The target is an anti-sigma factor antagonist from Chloroflexota.

Target sequence: MEMKTRVVGDVHILEIAGRFDTNTVPPVAAWLEQVTAAPKARVLVNLAETTFVDSTALATLVQALKRCQQVQGDLCVCSLRRPVYMIFELTRLDKAFNIFVDEEHALQSLNS

Starting binder sequence: SKEAILLAIEMVALALLFLAEFGLDLGEEDKERFRRALREAGIKPRVVEMAMKRVEEAYEEMKTMTPEEIRELAREVKKELEEIAREYN

Predicted complex (target, then binder):
């Protein structure tokens, strides 16, 4: 697993490559806690290179979404590969998150 | 393929674990989504029903379990579904 972070405007972008699971969650969770502490925190999780997520990874994203919402911000996901999208569907998280085909569409939503 | 079947089983076991850990119902829509994932991976309809029977039984057991017990049972269900697919598909 490799994580990369960057900022575009006021949006913090997280890229996760490989498996996002119990073994690789800790550094992602720490980063998410840090960026979601700010008022109106806006986060984009780009999963274009993510090959698998497990329940710990999903819980981490749900907790980050909740924190963003508590500070009148938001967290979106984008670029889900089909197997990962199916996991979101099977867990009902496709209804909880705003999911976008690519980063451009997600940034448009976060900046509106 | 065997890889697609194993992946679908892993996804179903993961979804089962998630629903149980978060106290979410396993409703008819969820069951149909699980069936569809298994069918699309190449599991025959009769075998899909065998797998789903085990999933539903496990979900009912999980209602009275601790989170650690739920995680252990989910791992067992994954192995049981893999065996069902290997033997009957």
């Amino acid at each position: 697993m490799e994580m990369k972070t960057r900022v575009v405007g006021d949006v913090h972008i997280l890229e996760i490559a490989g498996r996002f699971d119990t073994n690789t969650v800790p550094p992602v969770a720490a980063w998410l806690e840090q960026v979601t502490a700010a008022p109106k925190a806006r986060v984009l999780v780009n999963l274009a290179e993510t090959t698998f997520v497990d329940s710990t990874a999903l819980a981490t994203l749900v907790q980050a979404l909740k924190r963003c919402q508590q500070v009148q911000g938001d967290l979106c996901v984008c670029s889900l590969r089909r197997p990962v999208y199916m996991i979101f569907e099977l867990t009902r998280l496709d209804k909880a998150f705003n999911i976008f085909v690519d980063e451009e569409h997600a940034l448009q939503s976060l900046n509106s | 393929s065997k890889e697609a079947i194993l992946l679908a089983i892993e996804m179903v076991a993961l979804a089962l674990l998630f629903l149980a850990e978060f106290g979410l119902d396993l409703g008819e829509e969820d069951k149909e989504r699980f069936r569809r994932a298994l069918r699309e991976a190449g599991i025959k309809p009769r075998v899909v029903e065998m797998a789903m029977k085990r999933v539903e039984e496990a979900y009912e057991e999980m209602k009275t379990m601790t989170p650690e017990e739920i995680r252990e049972l989910a791992r067992e269900v994954k192995k049981e579904l893999e065996e069902i697919a290997r033997e009957y598909n």

All structures, and all verdicts on whether a change helps, harms or preserves binding, are computed rather than measured.

Round 1 combines Ala15Arg and Glu21Tyr in the binder's first helix, and predicted binding is greatly reduced. Originally, Ala15 rests against target Leu90 and Glu21 grazes target Ser55, but the variant cannot be placed reliably on the target. A long, charged arginine may fit poorly against leucine, though either substitution could be responsible. The starting sequence remains the working design.

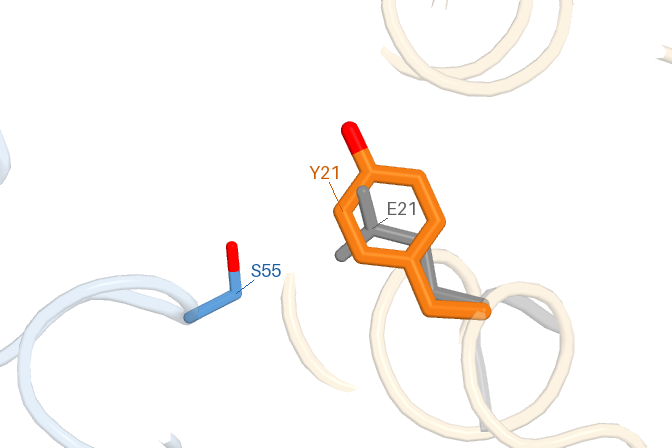
Glu21Tyr near target Ser55, with the variant laid onto the earlier pose, the old side chain gray, the new one orange and the target blue. Throughout, dashed lines are the polar contacts of just the one model drawn; the text counts only contacts that most of the models share.

Round 2 tries Glu29Gln in the second helix, leaving predicted binding essentially unchanged. The glutamate only brushes target Lys95, and glutamine finds no lasting partner, so the charge seems to matter little in this design. Glu29 stays.

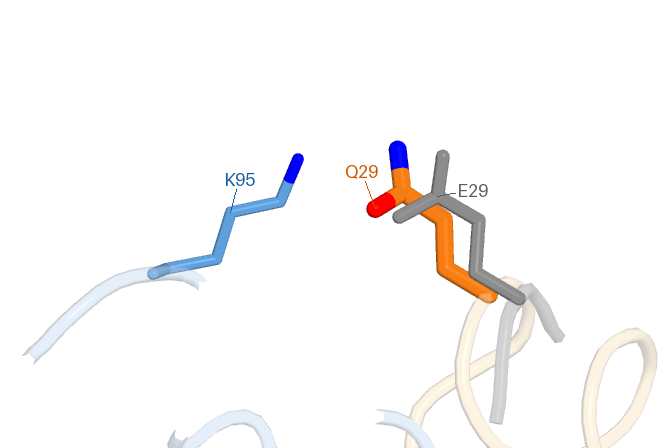
Glu29Gln beside target Lys95.

With Ala37Glu, also in the second helix, round 3 makes no appreciable difference to predicted binding. Alanine skims target Met86, while glutamate skims both Met86 and Leu90. The position is probably peripheral enough to tolerate a charge, but the substitution is not adopted.

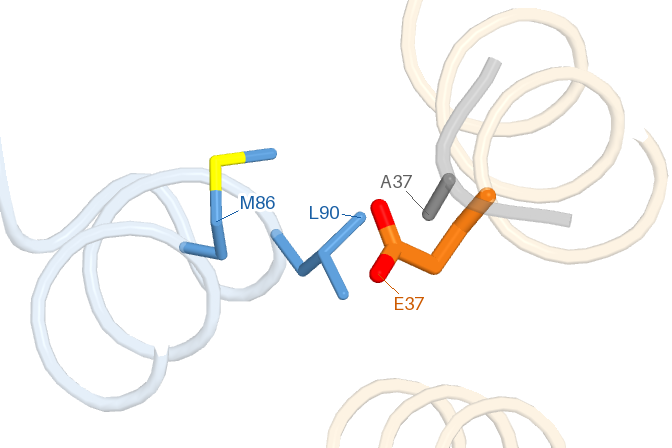
Ala37Glu with target Met86 and Leu90.

Round 4 introduces Phe22Gln in the first helix, and predicted binding is greatly improved. The phenylalanine ring presses on target Ala59, which glutamine hardly reaches. Meanwhile, binder Phe18 gains packing against target Ser55, binder Glu21 hydrogen-bonds to that serine, and binder Asp30 settles against target Arg92, although binder Met11 leaves target Pro83. Removing the bulky ring may let its neighbours seat better. This variant becomes the working design.

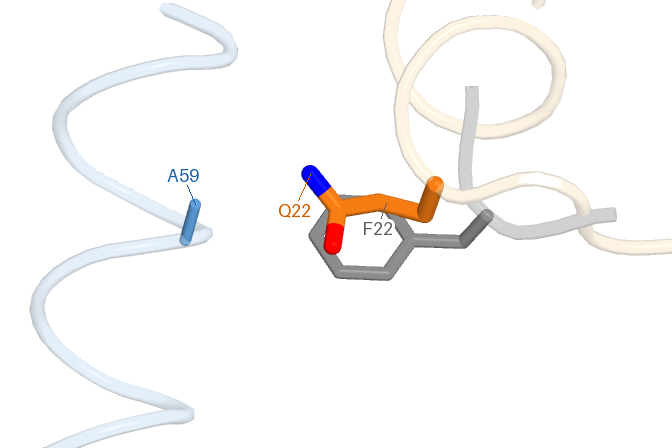
Phe22Gln next to target Ala59.

In round 5, Phe18Asn sharply reduces predicted binding and is discarded. From the first helix, the ring lies against target Ser55, Leu58, Thr91 and Leu93; with asparagine, no dependable bound arrangement emerges. A small polar amide presumably cannot cover this largely nonpolar patch.

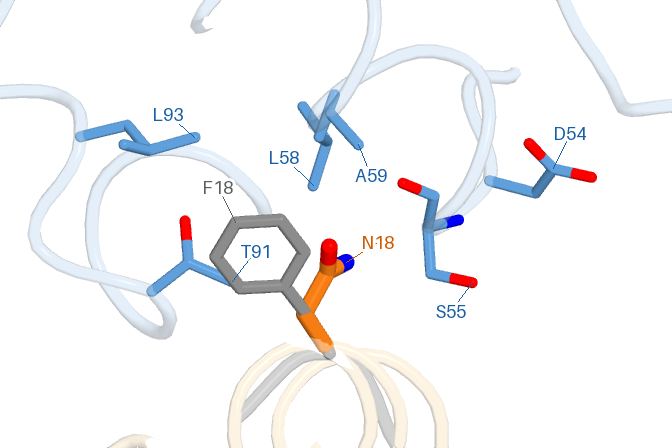
Phe18Asn, overlaid on the earlier pose, among target Ser55, Leu58, Thr91 and Leu93.

Round 6 tests Leu14Tyr in the first helix, and predicted binding is much reduced. Leucine contacts target Phe52, Asp54 and Ile87, whereas tyrosine loses Ile87, perhaps because its rigid ring cannot follow the same contour. A salt bridge gained between binder Glu10 and target Arg19 evidently does not compensate, and leucine is retained.

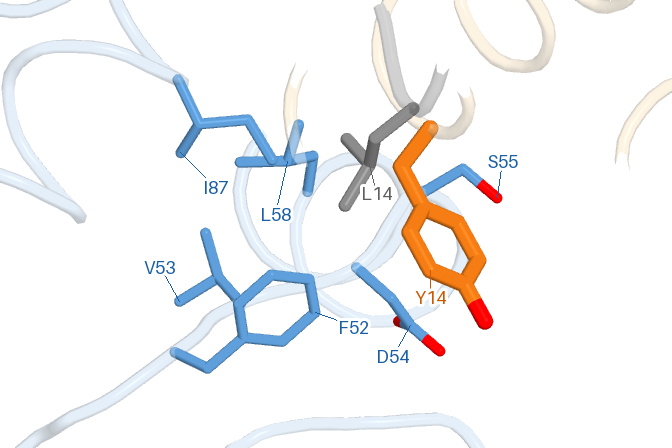
Leu14Tyr with target Phe52, Asp54 and Ile87.

Leu14Lys, in round 7, leaves predicted binding greatly reduced. Lysine keeps only target Phe52 and, despite its positive charge, forms no salt bridge with target Asp54. Both replacements give up target Ile87, suggesting that reaching it matters. The working design stands.

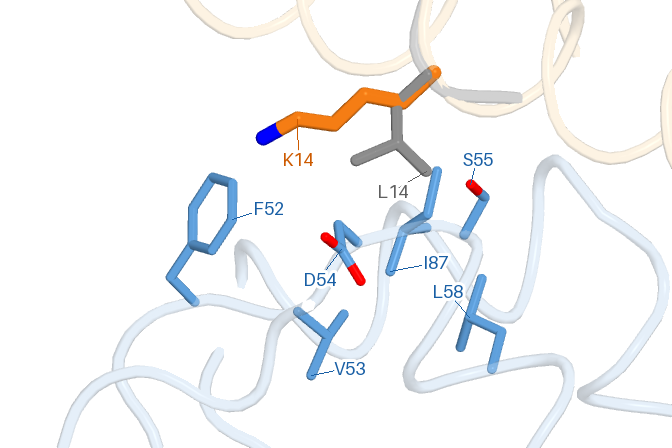
Leu14Lys amid target Phe52, Asp54 and Ile87.

Round 8 makes Glu21Met, which reduces predicted binding and is dropped. Glutamate accepts a hydrogen bond from target Ser55, while the nonpolar methionine holds no consistent contact. Losing that bond is a plausible cause, though binder Asp30 also stops packing against target Arg92.

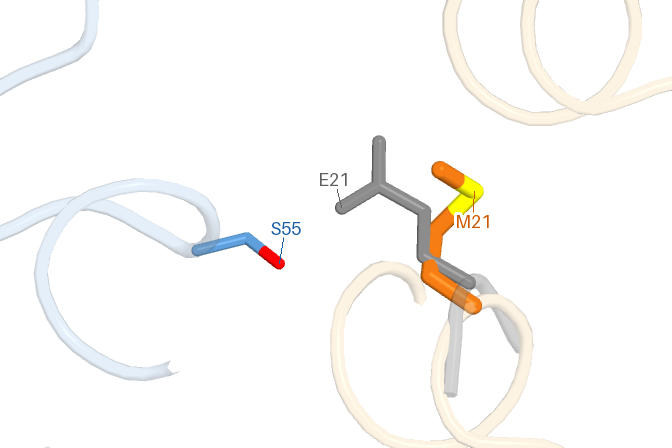
Glu21Met beside target Ser55.

With Glu29Trp in round 9, predicted binding is severely reduced. In the working design, Glu29 now forms a salt bridge with target Lys95; the variant has no trustworthy placement. Since glutamine is tolerated in round 2, tryptophan's bulk may matter more than the lost charge, although that comparison predates the salt bridge. Glutamate is kept.

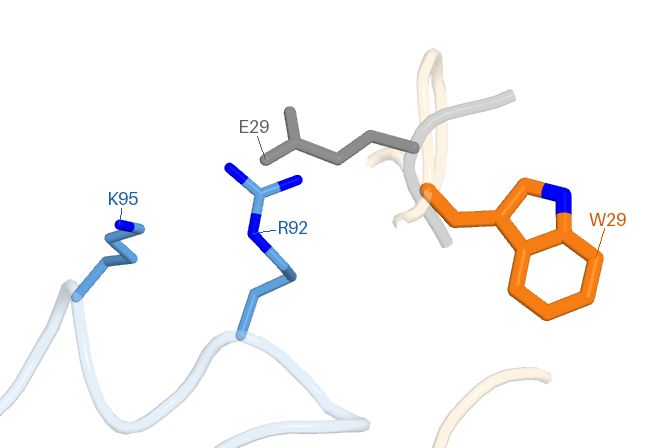
Glu29Trp near target Arg92 and Lys95.

Round 10 puts Leu17Arg in the first helix, and predicted binding holds about level. Arginine preserves leucine's contact with target Ser55 and adds a hydrogen bond to target Thr56. Binder Leu14 gains a backbone hydrogen bond with Ser55, but binder Glu21 loses its bond to that serine. The gains and losses may cancel, and Leu17 stays.

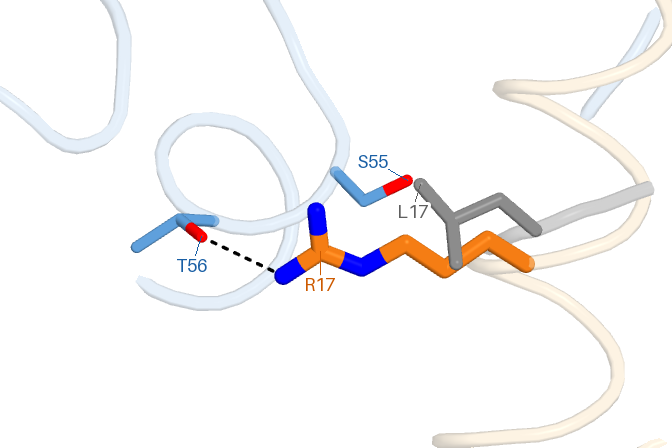
Leu17Arg with target Ser55 and Thr56.

Round 11 pairs Ala15Gln with Arg33Ala, greatly reducing predicted binding. Beforehand, Ala15 sits against target Leu90. Arg33, in the second helix, hydrogen-bonds to the backbone of target Glu89 and forms a salt bridge with target Asp94, despite the like charge of target Lys95 nearby. The variant cannot be positioned with confidence. Crowding at position 15, loss of the arginine's polar contacts, or both could explain this. Neither substitution is kept.

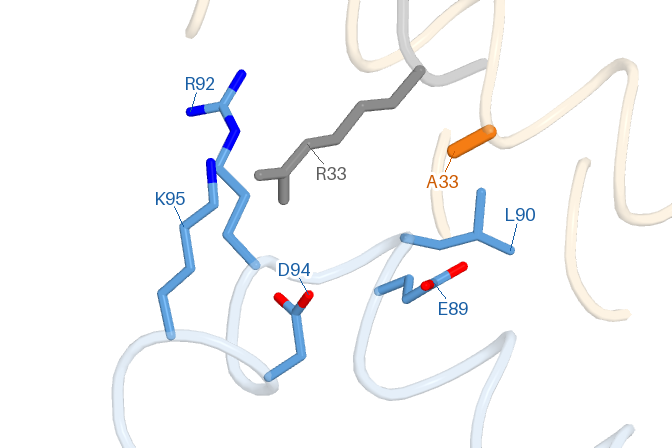
Arg33Ala with target Glu89, Asp94 and Lys95.

In round 12, Met11Leu improves predicted binding and joins the working design. Both side chains reach from the first helix to target Met86 and Ile87, and binder Leu14 now also touches target Ser55. Branched and less flexible than methionine, leucine may fill the same hydrophobic site while giving up less freedom of motion.

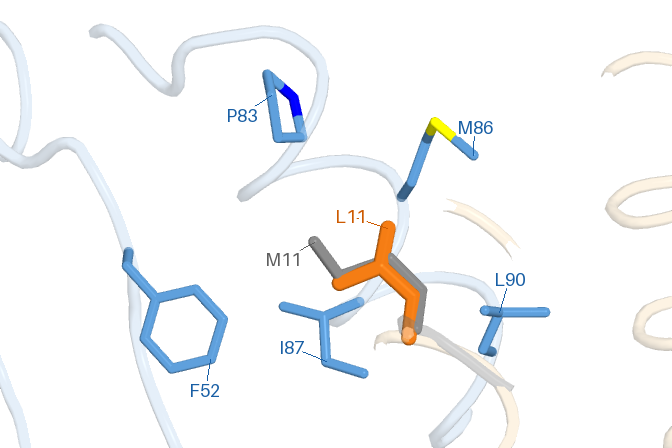
Met11Leu among target Phe52, Pro83, Met86 and Ile87.

Round 13 brings Asp25Glu to the loop after the first helix, with predicted binding effectively unchanged. Either residue makes a backbone hydrogen bond with target Arg92, an interaction that probably depends little on side-chain length. Aspartate remains.

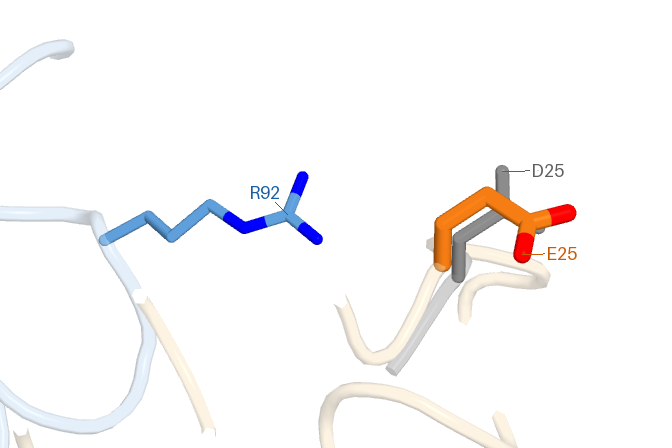
Asp25Glu beside target Arg92.

Phe18Arg and Phe34Gln come together in round 14, and predicted binding is strongly reduced. Arg18 still meets target Leu58, Thr91 and Leu93 but loses Ser55, while Gln34, in the second helix, keeps phenylalanine's contact with target Leu90. Similar contacts can hide poorer chemistry: charged or polar groups are likely costly to bury against leucines. Their separate effects are unknown, and both substitutions are set aside.

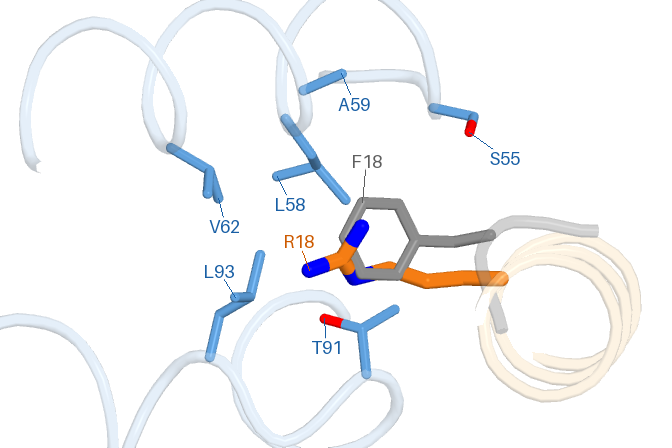
Phe18Arg with target Ser55, Leu58, Thr91 and Leu93.

Round 15 tries Ala85Val in the fourth helix, and predicted binding is much the same. Neither side chain engages the target steadily, so the added bulk presumably has nothing there to act on. Alanine stays.

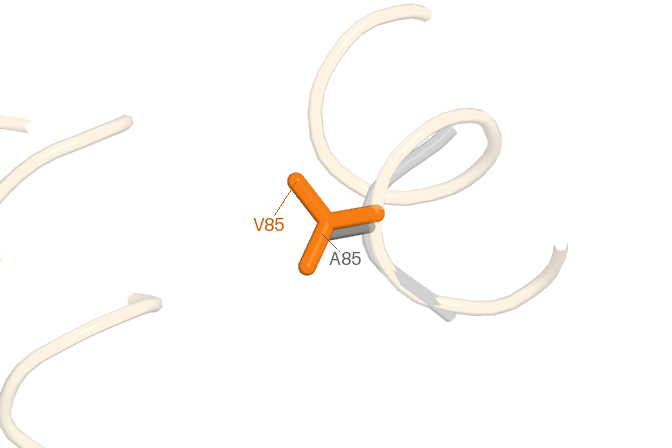
Ala85Val, with no target residue close enough to draw.

Glu68Lys, in round 16, leaves predicted binding about where it is and is not carried forward. This fourth-helix position has no persistent target contact with either charge, which probably explains why a reversal is tolerated.

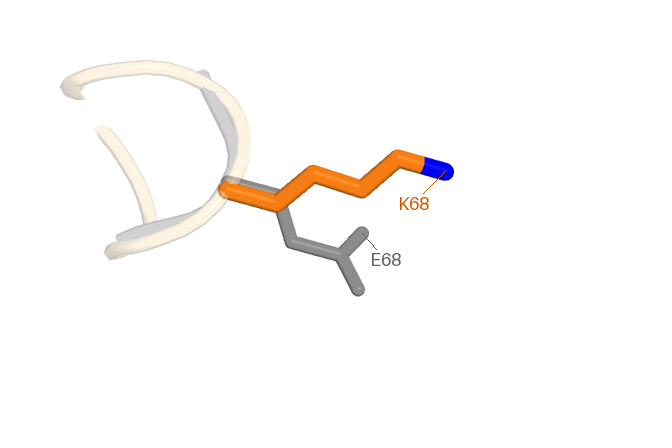
Glu68Lys, with no target residue near enough to show.

Round 17 combines Leu14Gln and Leu19Phe in the first helix, and predicted binding is improved. Gln14 keeps target Asp54 and Ile87, gives up Phe52, and replaces packing against Ser55 with a hydrogen bond to its backbone. Binder Leu11 picks up target Phe52, and binder Phe18 gains a backbone hydrogen bond with Ser55. Where Leu19 only grazes target Thr91 and Arg92, the larger Phe19 lies against both. These gains apparently outweigh losses that include binder Arg33's salt bridge with target Asp94. Both substitutions enter the working design, though neither can be credited alone.

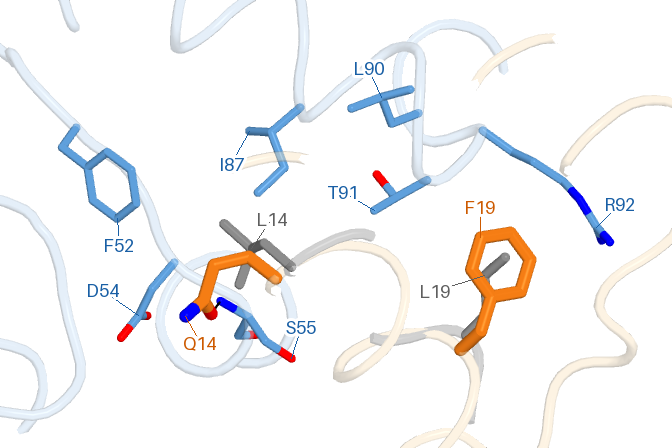
Leu14Gln and Leu19Phe with target Asp54, Ser55, Ile87, Thr91 and Arg92.

The best design overall carries Met11Leu, Leu14Gln, Leu19Phe and Phe22Gln. Its interface is modelled with confidence, and its predicted binding is greatly improved over the start.

Final sequence: SKEAILLAIELVAQALLFFAEQGLDLGEEDKERFRRALREAGIKPRVVEMAMKRVEEAYEEMKTMTPEEIRELAREVKKELEEIAREYN

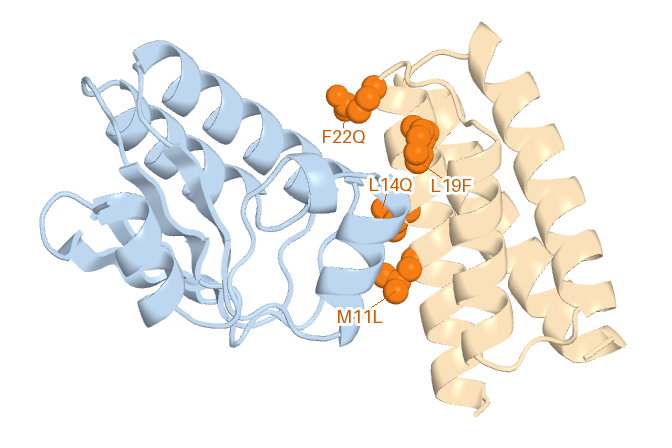
The whole final complex, with the target pale blue, the binder pale orange and side chains that differ from the start as orange spheres.

Against this target, the predictions favor a first helix that covers the nonpolar surface with well-fitted side chains: leucine at binder position 11 against target Met86 and Ile87, and phenylalanine at 18 against target Leu58, Thr91 and Leu93. Target Leu90 appears to suit a small residue at binder position 15 and a hydrophobic one at 34, though both are varied only in paired substitutions. Position 14 seems to need a medium-sized side chain that reaches target Ile87, either leucine or, alongside Phe19, glutamine.

Around this core, the predictions favor hydrogen-bonding partners for target Ser55, such as binder Glu21, and glutamine over phenylalanine at binder position 22. The best design also engages target Arg92 through binder Phe19, Asp25 and Asp30. The predictions argue against polar or charged replacements at 18, tyrosine or lysine at 14, methionine at 21 and tryptophan at 29, and show no benefit from the fourth-helix substitutions tried.